# A Helical Minibinder on the Strands of a 3-Hydroxyacyl-CoA Dehydrogenase

## The two chains and the site

The target is a 3-hydroxyacyl-CoA dehydrogenase from Actinomycetota, and the chain shown may be one domain of it. Enzymes of this family are best known for their role in fatty acid breakdown.

Target sequence: MTPTRHRASPFHDNVVPLRLPAPLTAVQGTLALDLQPRLDPPAVAGPDLRRRRDVERWAHRFAQAAVEIVGGDRPASQLLRWTSREVQQDLERRAMLVARAGGHNPGVARVQPVRPRVRSVHSCFTAPDVAEVSVHVRYGQRSRAVAARFERRGGRWLCTALEFA

The binder is a minibinder of 76 residues, built mostly from helices.

Starting design: SEELKRQIREAIRALRRMEAASGGEPASGERYSSEDIDAFIEKAKRKPDFAHTIIKTFAKIYGNYKEIIEKLEKLL

The binder meets the target mainly through helix 3 and the loop just before it. In that loop, K47 forms a salt bridge with the target's E163 and its side chain hydrogen-bonds to the backbone of L162. D49 pairs with R149, and F50 lies across E132, A147, A148, R149, A161 and L162. On helix 3, T53 meets E132, I54 meets E163, T57 hydrogen-bonds to S134 and touches A147, F58 rests on A165, and I61 covers H136 and A145. From helix 2, K43 reaches E163 and the backbone of F164. Nearly all these target residues lie in strands.

Every structure and every change in binding described here was computed; none was measured.

## The inner face of helix 3

The first mutant was I54N + I61N. Binder I54 rested on the target's E163, and I61 on H136 and A145. Following I54N + I61N, the complex with the target is predicted to be far less stable, so the starting design remained the running best. The model gave no reliable placement for either asparagine. A likely reason is that a polar amide is a poor substitute for a greasy side chain at these contacts.

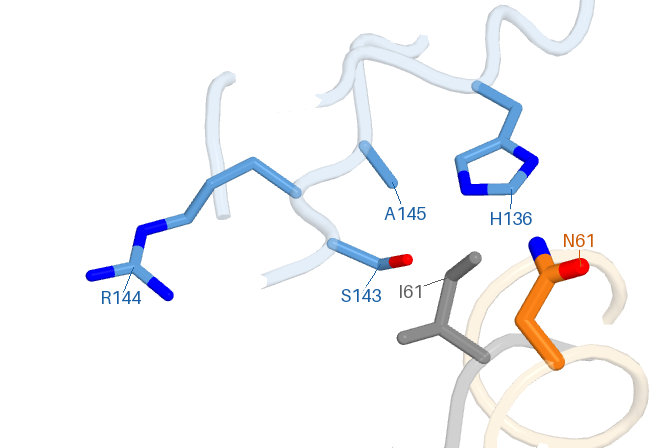
I61N, with the variant laid onto the earlier design's pose: old side chain gray, new one orange, and the target's H136, S143, R144 and A145 blue. Dashes in these pictures mark polar contacts in a single prediction; the text goes by what most predictions agree on, which may be fewer bonds.

The next mutant was T57N + I61G. T57 hydrogen-bonded to S134 and touched A147, while I61 covered H136 and A145. If T57N + I61G is made, binding to the target is likely to be much poorer, by prediction, and the running best was kept. N57 turned to the backbone of V133 and lost A147, G61 held no steady contact, and the pose shifted. Glycine has no side chain to fill the space isoleucine had occupied, which probably contributed.

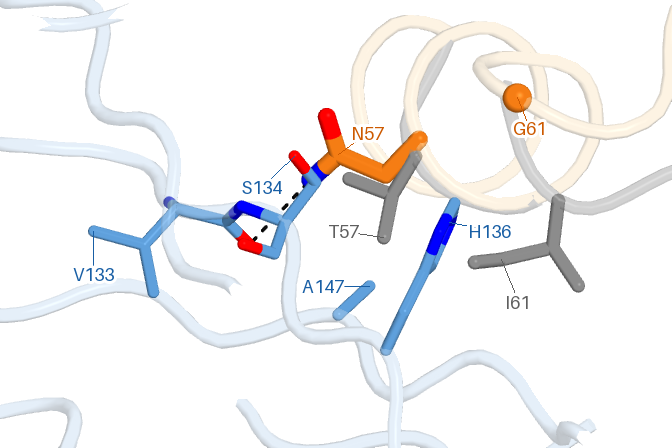
T57N + I61G, with the old binder laid onto the new pose, beside the target's V133, S134, H136 and A147.

## The loop before helix 3

The third mutant was K47Y + F50D. K47 held E163 and the backbone of L162, and F50 spread over the patch from E132 to L162. Under K47Y + F50D, the predicted affinity of this binder moves sharply downward; the running best did not change. The binder took up a different pose, with Y47 against H122 and D50 hydrogen-bonded to S120, H122 and H136. An acid probably cannot replace an aromatic ring over alanines and a leucine.

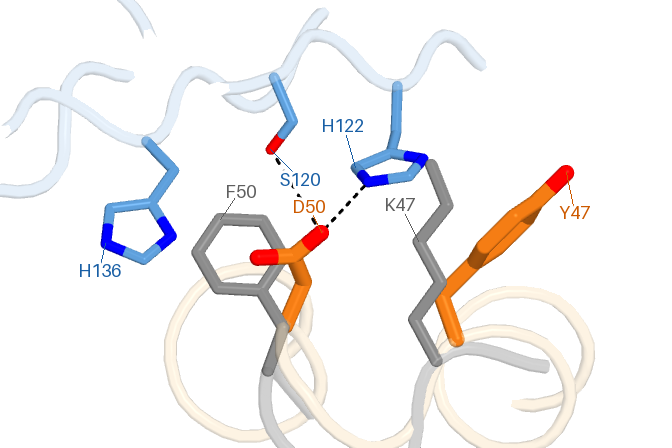
K47Y + F50D, with the old binder laid onto the new pose, near the target's S120, H122 and H136.

Next came E30W + F50M. E30, in the loop between helices 1 and 2, made only slight contact with R142, whereas F50 had its full set of neighbors. For binding to the target, E30W + F50M is predicted to be strongly detrimental, and it was not carried forward. W30 gained Q141 and R142, but M50 kept only A147 and A148, and K43 left E163 for the neighborhood of the like-charged R94. The reduced cover at position 50 may explain much of the loss.

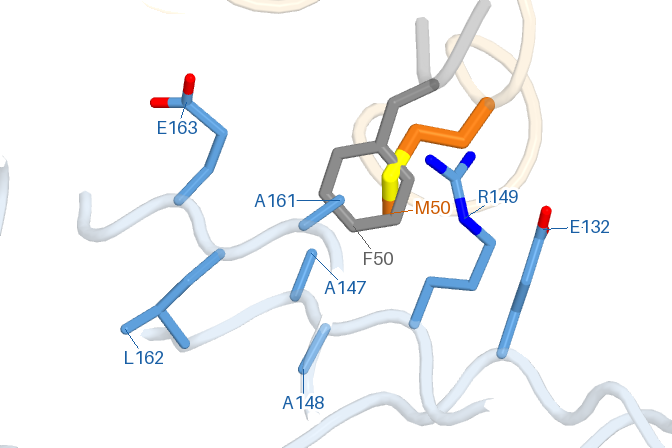
F50M beside the target's E132, A147, A148, R149, A161, L162 and E163.

The same methionine returned in E30K + F50M + I54T + T57Q. Of the residues replaced, E30 made little contact, F50 lay over the apolar patch, I54 touched E163, and T57 bonded to S134. The mutant was scored against the running best, and its predicted binding was judged far worse, so the running best stood. None of the four new side chains could be placed reliably. The loss cannot be divided among them, though swapping isoleucine for the smaller, more polar threonine may have played a part.

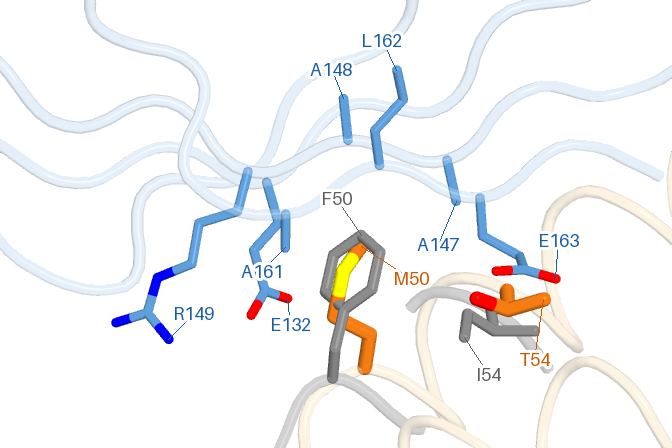
F50M + I54T beside the target's E132, A147, A148, R149, A161, L162 and E163.

The mutant F50N + I54L changed two neighboring contacts, F50 over its patch and I54 on E163. Following F50N + I54L, the complex is predicted to be far less stable, and the running best was retained. Again the model placed neither new side chain with confidence. Leucine is as greasy as isoleucine, so the polar asparagine at position 50 is the likelier culprit, though the pair was not separated.

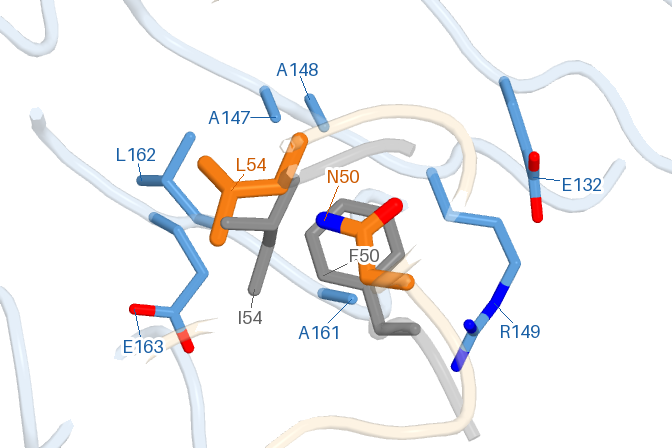
F50N + I54L beside the target's E132, A147, A148, R149, A161, L162 and E163.

The mutant F50L + I61T altered F50 and, farther along helix 3, I61 on H136 and A145. If F50L + I61T is made, binding is likely to be much poorer, according to the prediction, and the running best stayed in place. L50 kept A147, R149, A161 and L162 but lost E132 and A148; T61 kept A145 but lost H136. T57 gained A145. Both new side chains are smaller, which fits the lost contacts.

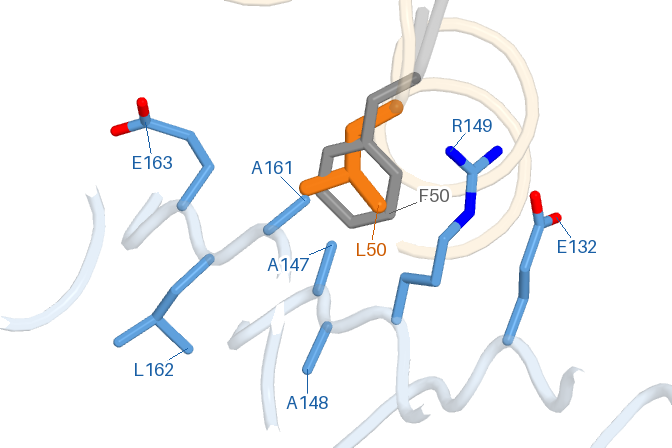
F50L beside the target's E132, A147, A148, R149, A161, L162 and E163.

## Across helices 2, 3 and 4

The next mutant, K43R + T57A + F58L + Y65K, spanned three helices. K43 held E163 and the backbone of F164, T57 bonded to S134, F58 rested on A165, and Y65 had no steady contact. Under these four changes, the predicted affinity moves downward, plainly rather than drastically, and the running best was unchanged. R43 kept its partners but came near the like-charged R94. A57 still touched S134 and A147, and L58 made only a faint contact with A145. K60 gained H122 and S134, and I61 gained R144. Alanine has no hydroxyl to bond with S134, one plausible cost among several.

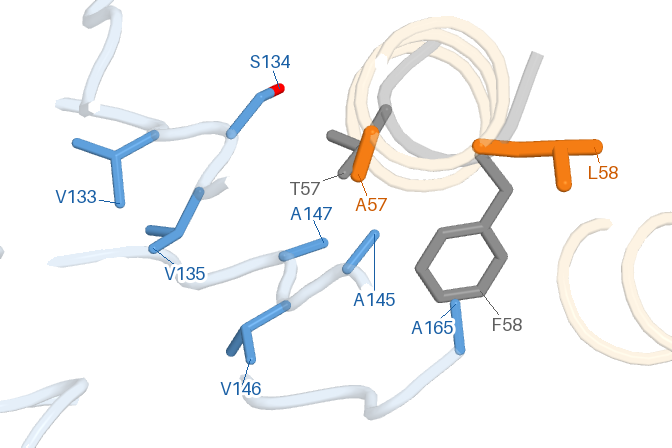
T57A + F58L near the target's V133, S134, V135, A145, V146, A147 and A165.

## The loop at K47 and F50

The mutant K47S + F50H returned to the loop, where K47 paired with E163 and F50 covered the apolar patch. For binding to the target, K47S + F50H is predicted to be strongly detrimental, and the running best was kept. Neither new side chain had a dependable position in the model. Serine carries no charge to pair with E163, which likely hurt, although the histidine may have mattered as much.

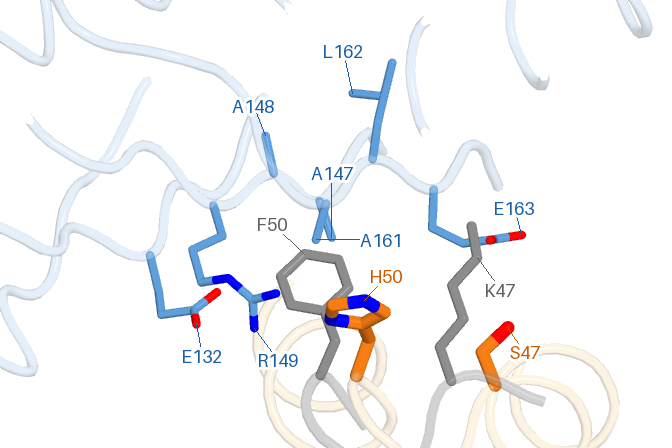
K47S + F50H beside the target's E132, A147, A148, R149, A161, L162 and E163.

## The loop after helix 1 and the end of helix 3

The mutant A27L + Y62F changed two residues without steady target contact, A27 in the loop after helix 1 and Y62 near the end of helix 3. It was scored against the running best, and its predicted binding was judged better; it became the new running best. L27 now lay against H122 and F62 against S143 and R144. E30 formed a salt bridge with R138, and K60 touched H122, while D49 lost its salt bridge with R149. Extra apolar surface at both positions is a reasonable explanation, but the two changes were not tested apart.

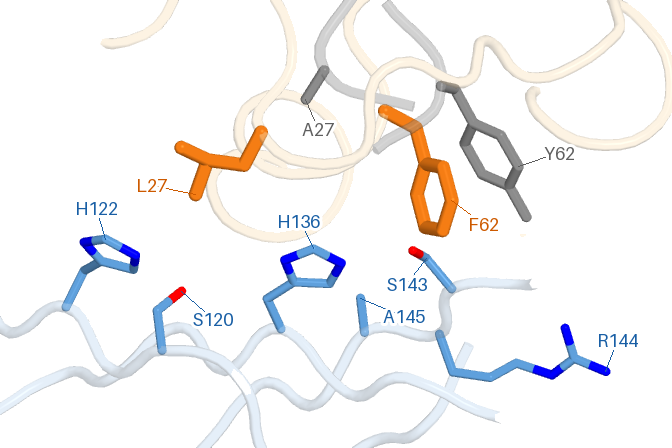
A27L + Y62F near the target's S120, H122, H136, S143, R144 and A145.

## The loop and helix 3 together

The mutant K47F + D49L + I54V + K56E was built on L27 and F62. K47 held E163 and the backbone of L162, close to the like-charged R94. The backbone of D49 hydrogen-bonded to R149, I54 touched E163, and K56 made slight contact with C124. Following these changes, the complex is predicted to be far less stable, and they were dropped. The pose shifted: F47 moved over E132, A147, A148 and R149, L49 met T126, V54 met A147, and E56 had no steady contact. R46 took up a salt bridge with E163, but L27 lost H122 and E30 lost both R138 and S143. Phenylalanine cannot supply the charge of K47, one likely factor among four changes.

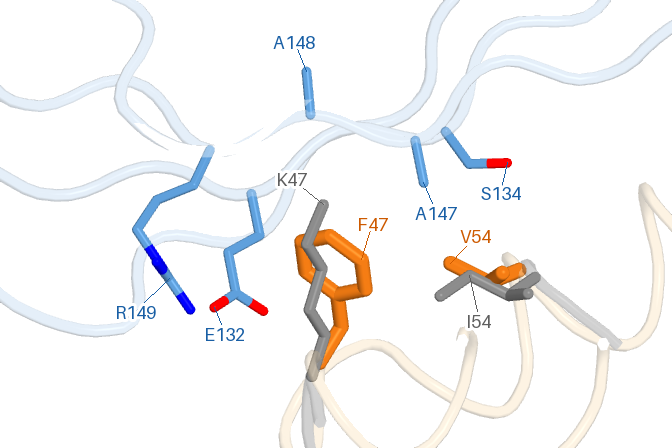
K47F + I54V, with the old binder laid onto the new pose, near the target's E132, S134, A147, A148 and R149.

The next mutant was L27M + K47M + F50L + K60R. L27 and K60 both touched H122, K47 paired with E163, and F50 covered A147, A148, R149, A161 and L162. If these changes are made, binding is likely to be much poorer, the prediction says, and the running best was retained. M27 moved to S120, M47 touched E163 without a salt bridge, and L50 kept only A161. R60 gained hydrogen bonds to H122 and S134, but F58 lost A145 and A165. The smaller side chain at position 50 probably gave up useful cover.

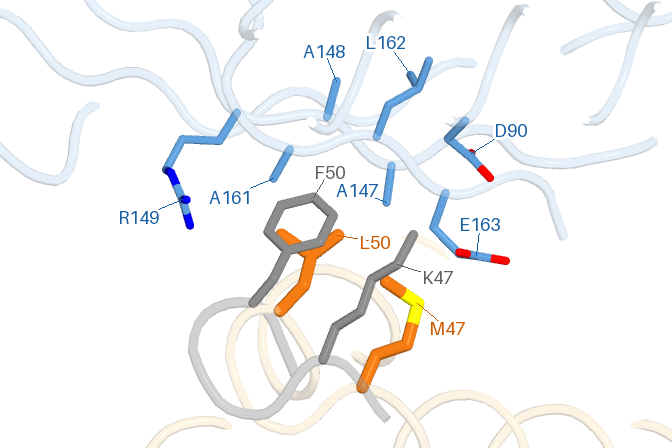
K47M + F50L near the target's D90, A147, A148, R149, A161, L162 and E163.

## Around E30

In E30K + H52F, E30 had a salt bridge with R138 and a side-chain hydrogen bond to the backbone of S143, while H52 had no steady contact. Under E30K + H52F, the predicted affinity does not move appreciably, and the running best was left as it was. Neither K30 nor F52 held a steady contact, and L27 lost H122. Lost contacts would suggest a penalty, so the contacts do not explain this result.

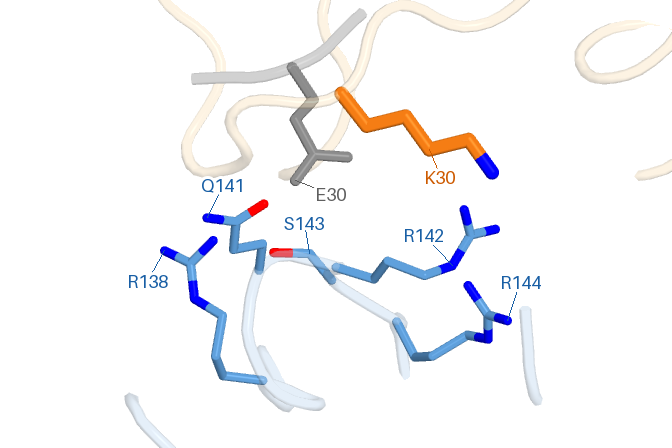
E30K near the target's R138, Q141, R142, S143 and R144.

## K47 and its surroundings

The mutant Y32F + K47Y + H52S + K56I changed one strong contact, K47 with E163 and L162. Y32 and K56 made only slight contact with A165 and C124, and H52 none. For binding to the target, the combination is predicted to be strongly detrimental, and it was set aside. Y47 hardly reached E163, and E30 lost its salt bridge with R138. Tyrosine lacks lysine's positive charge, the most likely reason, though the other changes were never isolated.

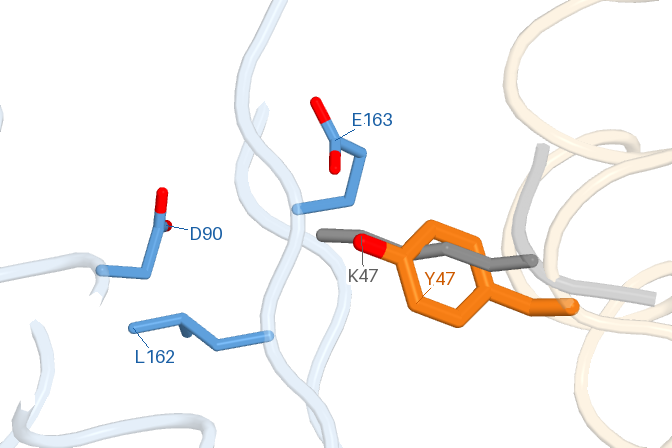
K47Y near the target's D90, L162 and E163.

## Helix 3 and the residues behind it

The mutant R17E + F40M + T57S + I61V combined two residues away from the target, R17 and F40, with two in contact: T57 on S134 and A147, and I61 on H136 and A145. It was scored against the running best, its predicted binding was judged better, and it became the new running best. S57 and V61 kept the contacts of the residues they replaced. L27 gained H136 and K60 gained S134, while E30 lost R138. Serine retains the hydroxyl and valine the greasy character, which may be why both were tolerated; the contacts do not show which change brought the gain.

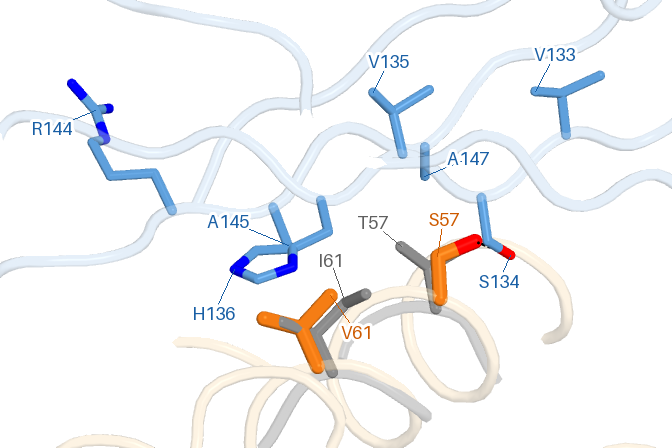
T57S + I61V near the target's V133, S134, V135, H136, R144, A145 and A147.

## The far side of helix 1

The mutant A20E + P26G changed A20 on helix 1 and P26 in the following loop, neither in steady contact with the target. Following A20E + P26G, the complex is predicted to be about equally stable, and the running best was kept. E20 and G26 also made no steady contact, consistent with positions remote from the interface.

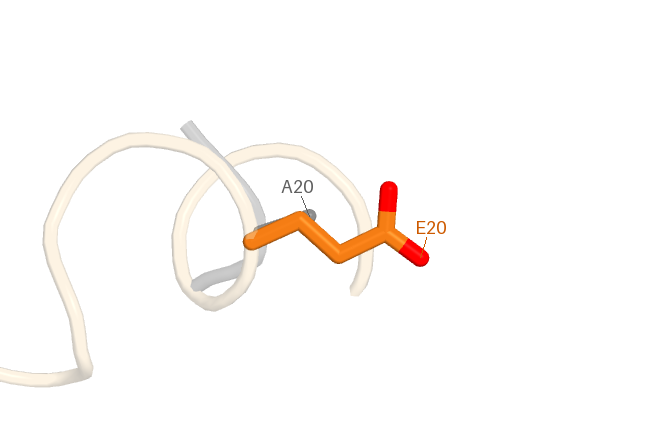
A20E, with the old binder laid onto the new pose; no target residue is close enough to be drawn.

## The finished design

The overall best is the starting design with A27L + Y62F and R17E + F40M + T57S + I61V, predicted to bind better than the start.

Final design: SEELKRQIREAIRALREMEAASGGEPLSGERYSSEDIDAMIEKAKRKPDFAHTIIKSFAKVFGNYKEIIEKLEKLL

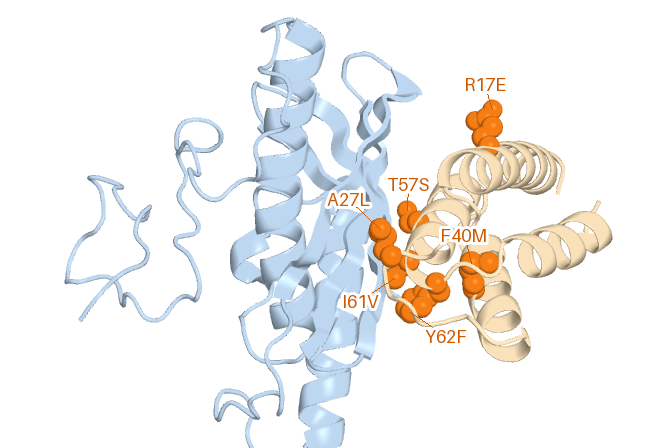
The whole final complex, target pale blue and binder pale orange, with the side chains that differ from the start as orange spheres.

## What this target wants from a binder

The predictions favor a large aromatic at position 50, over the target's A147, A148, R149, A161 and L162. Every mutant with Leu, Met, Asn, Asp or His there was predicted far worse, though always alongside other changes. They also favor lysine at 47, facing E163 and L162: Tyr, Ser, Phe and Met all came in losing combinations.

On helix 3, position 57 appears to want a small side chain with a hydroxyl for S134; Ser was accepted, while Ala, Asn and Gln appeared in poorer mutants. Position 61 suits a branched, greasy residue against H136 and A145, Ile or Val rather than Asn, Gly or Thr. Isoleucine at 54 is the safest choice, since Asn, Thr, Leu and Val all came in poorer mutants, but none was tested alone. Leu at 27 and Phe at 62 add apolar contact with H122, H136, S143 and R144, and arrived together in a better design.

E30 seems negotiable, since its replacement by lysine alongside H52F cost nothing appreciable. What to avoid, on these predictions, is polar or undersized side chains over the apolar patch, and the loss of the positive charge facing E163.